Client: A serine on a helix of my target, the pimeloyl-CoA synthesis protein from Brevibacillus, takes hydrogen bonds from both CDR1 and CDR3 of my nanobody.

The target: MKAVMLWINGWAMPDEVWEPIVDALDDCEHRGPDYSRIVHPEQFYTAVREQLSPLRSMPLIVIGWSMGGMLGLRLAQESAVDGLIAIGTAARFVGSRGDGSSGWQDTHLRLMSRKLTRNREQVIGDFHYSMFTQAERERIADVGVRLADKWPQPTLLAGLSYLQKEDCSPLLPEIACPVTVIHGTEDGICPYRAGVELASGLSASALSASALSSARLVSVPGGGHAIPLLYPEIIIEEAKRMVGRYGK

The starting nanobody: QVQLAESGGGLVQAGGSLRLSCAASGRGFSNYTMGWFRQAPGKERDFVAGILPDGYYSYYADSVKGRFTITRDNYKNTLYLQMDSLKPEDTAVYYCKGVGPEPGEVEPVEVWGQGTLVTVSS

Co-folded model of the target and the binder:
Amino acid sequence: MKAVMLWINGWAMPDEVWEPIVDALDDCEHRGPDYSRIVHPEQFYTAVREQLSPLRSMPLIVIGWSMGGMLGLRLAQESAVDGLIAIGTAARFVGSRGDGSSGWQDTHLRLMSRKLTRNREQVIGDFHYSMFTQAERERIADVGVRLADKWPQPTLLAGLSYLQKEDCSPLLPEIACPVTVIHGTEDGICPYRAGVELASGLSASALSASALSSARLVSVPGGGHAIPLLYPEIIIEEAKRMVGRYGK
Amino acid sequence: QVQLAESGGGLVQAGGSLRLSCAASGRGFSNYTMGWFRQAPGKERDFVAGILPDGYYSYYADSVKGRFTITRDNYKNTLYLQMDSLKPEDTAVYYCKGVGPEPGEVEPVEVWGQGTLVTVSS
């Protein structure tokens, strides 16, 4: 096995989103966190950390989508992660007070949480709809079965709370591993500007100019939030590039 | 292509204050993470302070924390370093640096200024 690959889903997304990508990387060991018993936001990161052992001297490559990218950033700062691929990810999902340019507003997430308690199917349906651009919705038939809503309701609520509270901005100067940022130019969930800012922050050094790895920014022209579903080839290519840094 | 020019260096007495500026020309300053570095005579270039593109988060070397303040004005395309409580060991050439994506490039671009000398007399 060339590497351990840790796949971290976006909010409300099932493991099936990764199937075509995982199948194309058959020389790697694949892992994913178990979210089946999560009822508090801090438990997501605990579930991610539980996947770290045993590595048996293999490199660890983390692939995180949206919320999963934020968990990946935290993991890469705290642990010996050998590479990170962050997809449709903002360092901070909820913008600062009076600034919505980098993410959502606090009030939007609180409203969404209240609606989820009463109208789960509507909230999930609206989220799925927003993941795609208008042009991409003509392609939904290609991917529809991999959108199945499988998260327990307490887990969905905990995920919204995680997105509301998490701020990875202080972590960016501390991340030493190679990072690839993949972001759709028309992403309606995490604006493209958030991906640009993430890649820039990950390329900065607090310690010295020679000590940092550069973050790559891979733009997906016309792409929305659902990159793993509609553009799996880009993720496969970047995963193989990352693994190749440690092999022959 | 972003180009950087530092100004505001000079001679100051220990305990004094000085404000450095780094003017950016070209496009895309607001997409860059910006920082200050310094190089004392005969030493390597050392990190001083950094600030993320939107100015939301700034970070500092331990040796200057609490005395130096990095800020940016994305409207004026200018980076600042306010240096208070200066010590003789702060004597160095100070450089600004920017790191960020450029259109058509997958790899980030790094740019440096020419430097401005700060001398702190005892």

Consultant: That is Ser200, numbering each chain sequentially rather than by an antibody scheme. All structures and binding effects here are computed, with no experimental check.

Client: The first round puts Thr33Tyr/Tyr56Gln into the nanobody. Thr33 in CDR1 hydrogen-bonds to target Ser200 and Gly201; Tyr56 in CDR2 contacts target Arg92 and Asp167.

Consultant: The pair ranks far worse than the start, with no reliable binding pose. Tyrosine may be too bulky for threonine's niche, but the substitutions' effects cannot be separated.

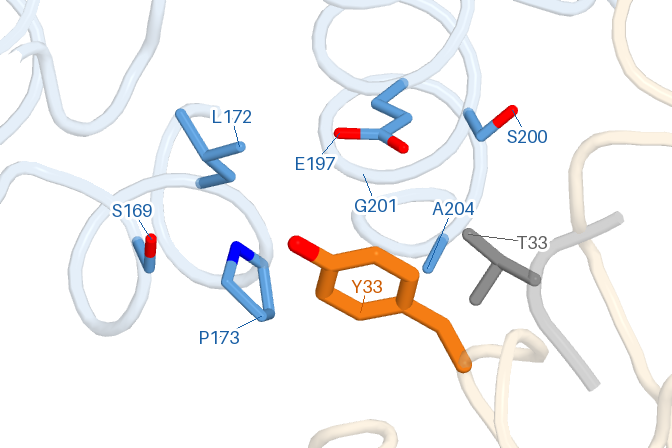
Thr33Tyr near target Ser200, Gly201 and Ala204, with the old side chain gray, the new orange and target residues blue. Each close-up shows one of several predicted models, with close polar atoms joined by dashes; the text follows the consensus of the predictions, so the two can differ.

Client: What about Tyr57Leu? This CDR2 tyrosine rests against target Ser169 and Pro170.

Consultant: Predicted affinity falls sharply, and the nanobody cannot be placed with confidence. Leucine probably cannot replace a broad ring against that helix.

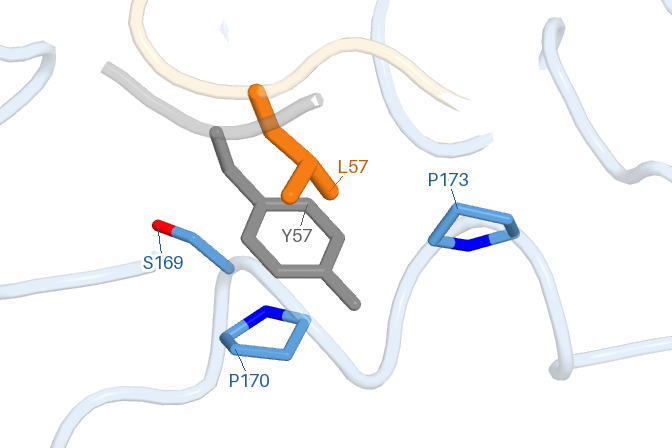
Tyr57Leu beside target Ser169, Pro170 and Pro173.

Client: And Val106Thr in CDR3? Valine touches target Arg216 and pairs backbones with Leu217.

Consultant: It ranks better and becomes the running best. Threonine keeps both contacts, while binder Ser30 and Asn74 gain hydrogen bonds to target Arg193 and Gly98, respectively. A branched but more polar side chain may suit this strand edge.

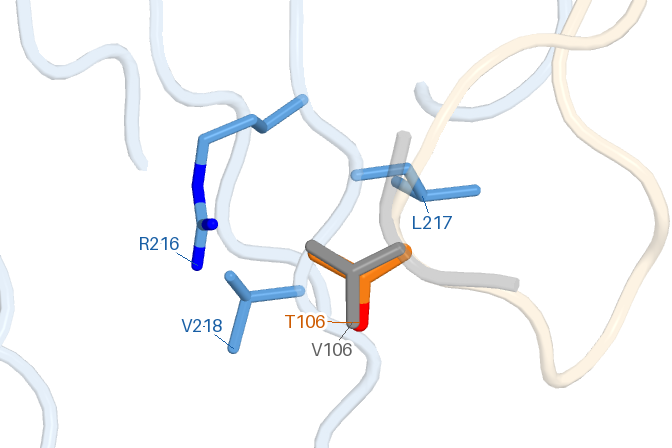
Val106Thr alongside target Arg216, Leu217 and Val218.

Client: Next is Ser30Gly/Thr33Asp in CDR1. Ser30 hydrogen-bonds to target Arg193, and Thr33 still engages Ser200 and Gly201.

Consultant: This underperforms the running best badly in silico, and no dependable pose emerges. Losing serine's hydroxyl, pressing a charge against the helix, or both could be responsible.

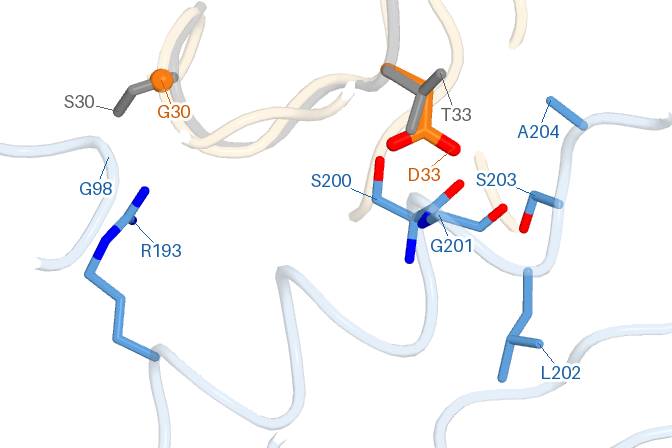
Ser30Gly/Thr33Asp laid onto the earlier pose, near target Arg193, Ser200 and Gly201.

Client: How does Asp54Tyr fare? That CDR2 aspartate forms a salt bridge with target Arg92 but sits near the similarly charged Glu197.

Consultant: It ranks much lower. Tyrosine contacts target Asp99, Arg193 and Glu197, but the salt bridge goes, along with backbone-mediated hydrogen bonds involving binder Ser30 and Asn74. Those losses seemingly outweigh any relief from repulsion.

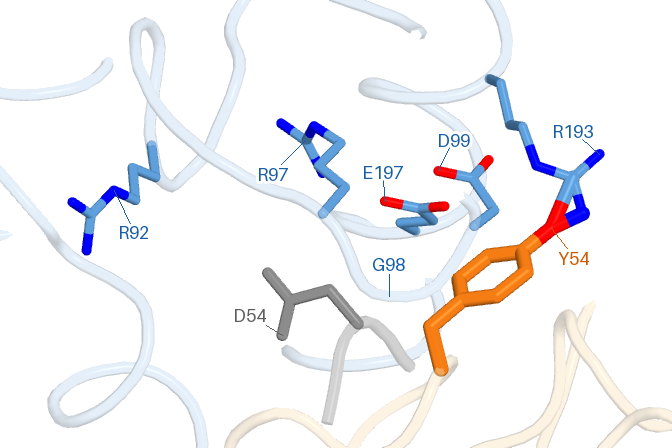
Asp54Tyr among target Arg92, Asp99, Arg193 and Glu197.

Client: And Tyr59His/Gly100Asp? Tyr59 in CDR2 leans on target Pro173; Gly100 in CDR3 only grazes Ser200.

Consultant: Predicted affinity falls steeply, leaving the pose uncertain. Histidine may cover the proline poorly, or aspartate may crowd the loop; neither is isolated.

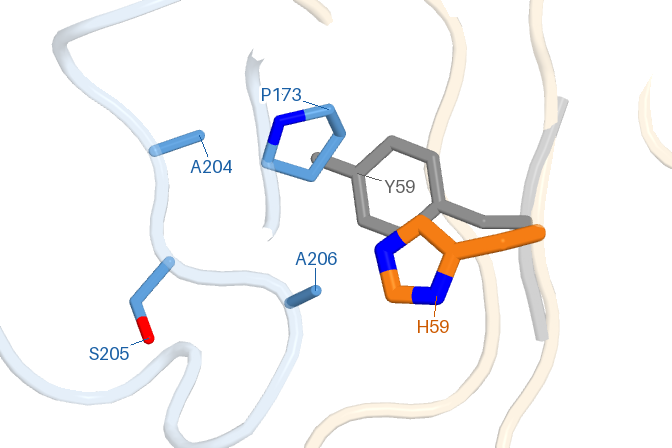
Tyr59His laid onto the earlier pose, near target Pro173, Ala204 and Ala206.

Client: What does Tyr57Asn do, replacing the ring on target Ser169 and Pro170?

Consultant: It ranks far worse. Asparagine touches target Pro173 instead, and the nanobody shifts, meeting target Leu212 and losing hydrogen bonds to Arg193. As with leucine, the missing ring is the likely cause.

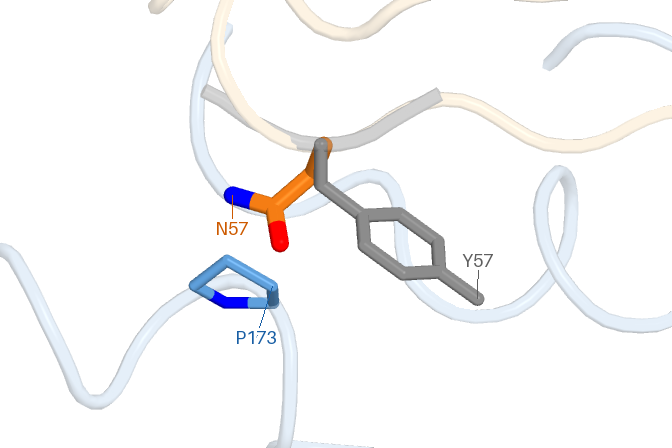
Tyr57Asn by target Pro173, with the old binder laid onto the new pose.

Client: Then Leu52Val, where the CDR2 leucine lies against target Ser169?

Consultant: The variant ranks much lower and has no trustworthy pose. Valine is shorter and branches nearer the backbone, so it may fill that space poorly.

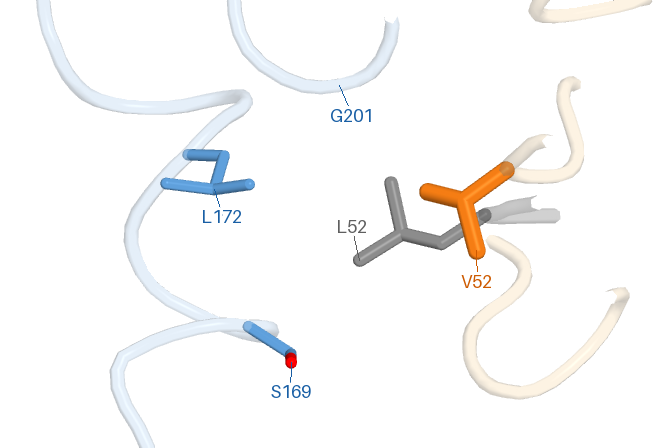
Leu52Val near target Ser169, Leu172 and Gly201.

Client: Glu102Gly changes a CDR3 residue with no lasting target contact. What happens?

Consultant: Predicted affinity rises, so it joins Val106Thr in the running best. Glycine makes no steady contact either. Binder Thr106 and Glu107 gain contacts with target Leu217 and Arg216, while Thr33 and Val99 lose hydrogen bonds to target Ser200. The loop may settle differently, though the contacts do not clearly explain the gain.

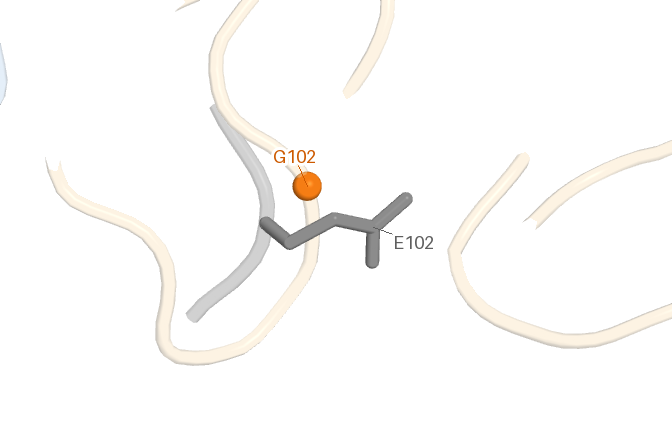
Glu102Gly, with no target residue close enough to draw.

Client: What about Tyr56Arg/Pro101Tyr? Tyr56 rests on target Arg92, and Pro101 in CDR3 on target Ala199, Ser200 and Leu217.

Consultant: The pair outperforms the running best in silico, and both are carried forward. Tyr101 keeps proline's contacts and adds hydrogen bonds to target Ser203 and the backbones of Ala199 and Ala215. Arg56 brings positive charge near target Arg92, which loses its salt bridge with binder Asp54. Tyrosine's reach across helix and strand plausibly helps, but neither substitution can be credited alone.

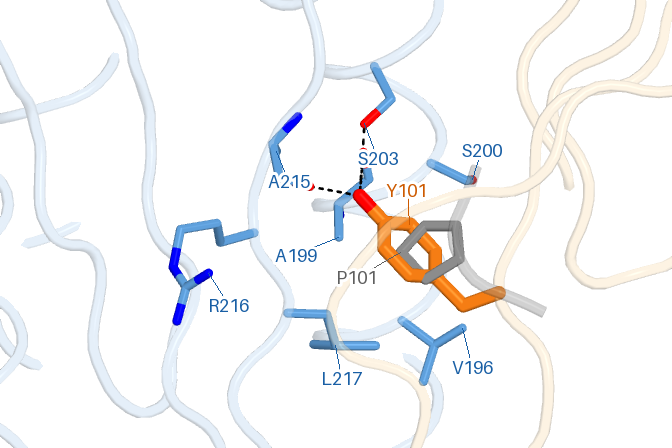
Pro101Tyr amid target Ala199, Ser200, Ser203, Ala215 and Leu217.

Client: And Arg56Leu, removing that charge beside target Arg92?

Consultant: Predicted affinity is essentially unchanged, so arginine stays. Leucine merely brushes Arg92, and the tie suggests the repulsion costs little.

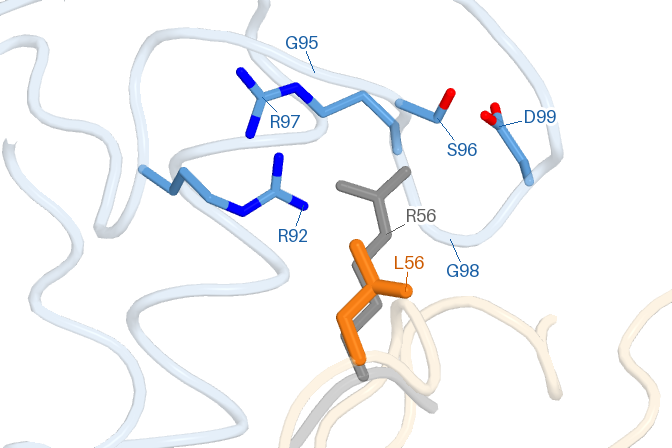
Arg56Leu near target Arg92 and Ser96.

Client: Next is Asn31Asp. This CDR1 asparagine touches target Val196 and hydrogen-bonds through its backbone to Ser200.

Consultant: It ranks about level and is not kept. Aspartate preserves both contacts, though its charge lies near target Glu197. Similar shape and a backbone-mediated bond probably explain the tolerance.

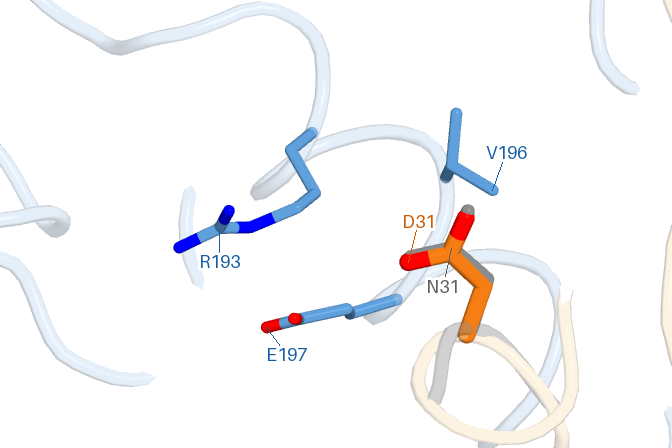
Asn31Asp beside target Arg193, Val196 and Glu197.

Client: How does Tyr57Leu do in the present running best, where the ring spans target Ser169, Pro170 and Pro173?

Consultant: It ranks far lower. Leucine reaches the prolines but loses Ser169, and regained hydrogen bonds to target Ser200 do not compensate. Covering the whole patch seems to take the larger side chain.

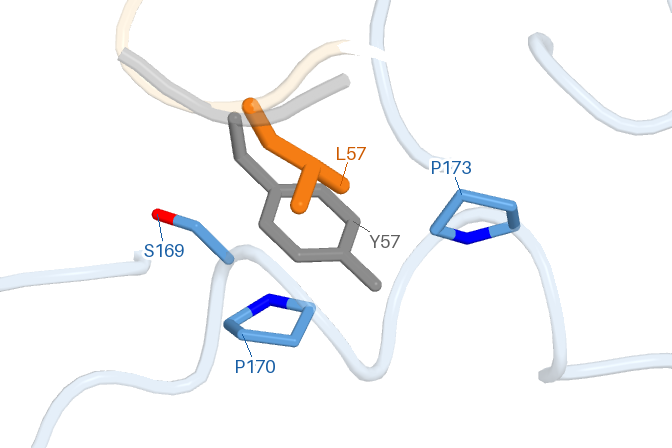
Tyr57Leu with target Ser169, Pro170 and Pro173.

Client: And Glu107Trp? That CDR3 glutamate forms a salt bridge with target Arg216.

Consultant: Predicted affinity holds steady, and glutamate remains. Tryptophan lies against target Ser214, Ala215 and Arg216, apparently trading charge pairing for comparably useful packing.

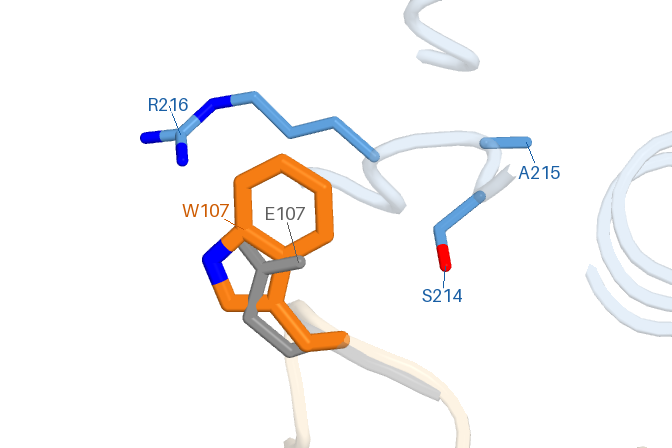
Glu107Trp against target Ser214, Ala215 and Arg216.

Client: Which design is best overall?

Consultant: The one carrying Tyr56Arg/Pro101Tyr/Glu102Gly/Val106Thr. It ranks far better than the start, with a confidently predicted interface.

Its sequence: QVQLAESGGGLVQAGGSLRLSCAASGRGFSNYTMGWFRQAPGKERDFVAGILPDGRYSYYADSVKGRFTITRDNYKNTLYLQMDSLKPEDTAVYYCKGVGYGPGETEPVEVWGQGTLVTVSS

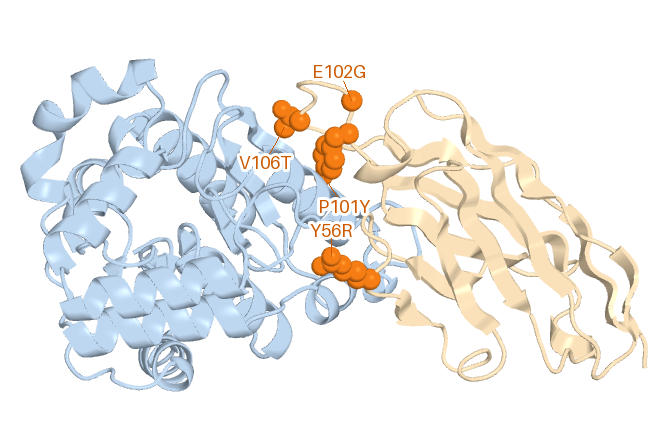
The final complex, with the target pale blue, the binder pale orange and substituted side chains as orange spheres.

Client: So what does this target want from a binder?

Consultant: The predictions favor broad CDR2 packing on the target's Ser169 to Pro173 patch, through binder Leu52, Tyr57 and probably Tyr59. Around target Ser200, they favor a design with small, hydroxyl-bearing Thr33 and aromatic, hydrogen-bonding Tyr101, though both positions change only in paired substitutions. Along the target strand, they favor binder Thr106 pairing with Leu217, with glycine earlier in the loop at 102.

Binder position 31 accepts asparagine or aspartate, 56 arginine or leucine, and 107 glutamate or tryptophan. The predictions argue against shrinking Leu52 or Tyr57, replacing Asp54 with tyrosine and, less certainly, adding bulk or charge at Thr33 or Gly100.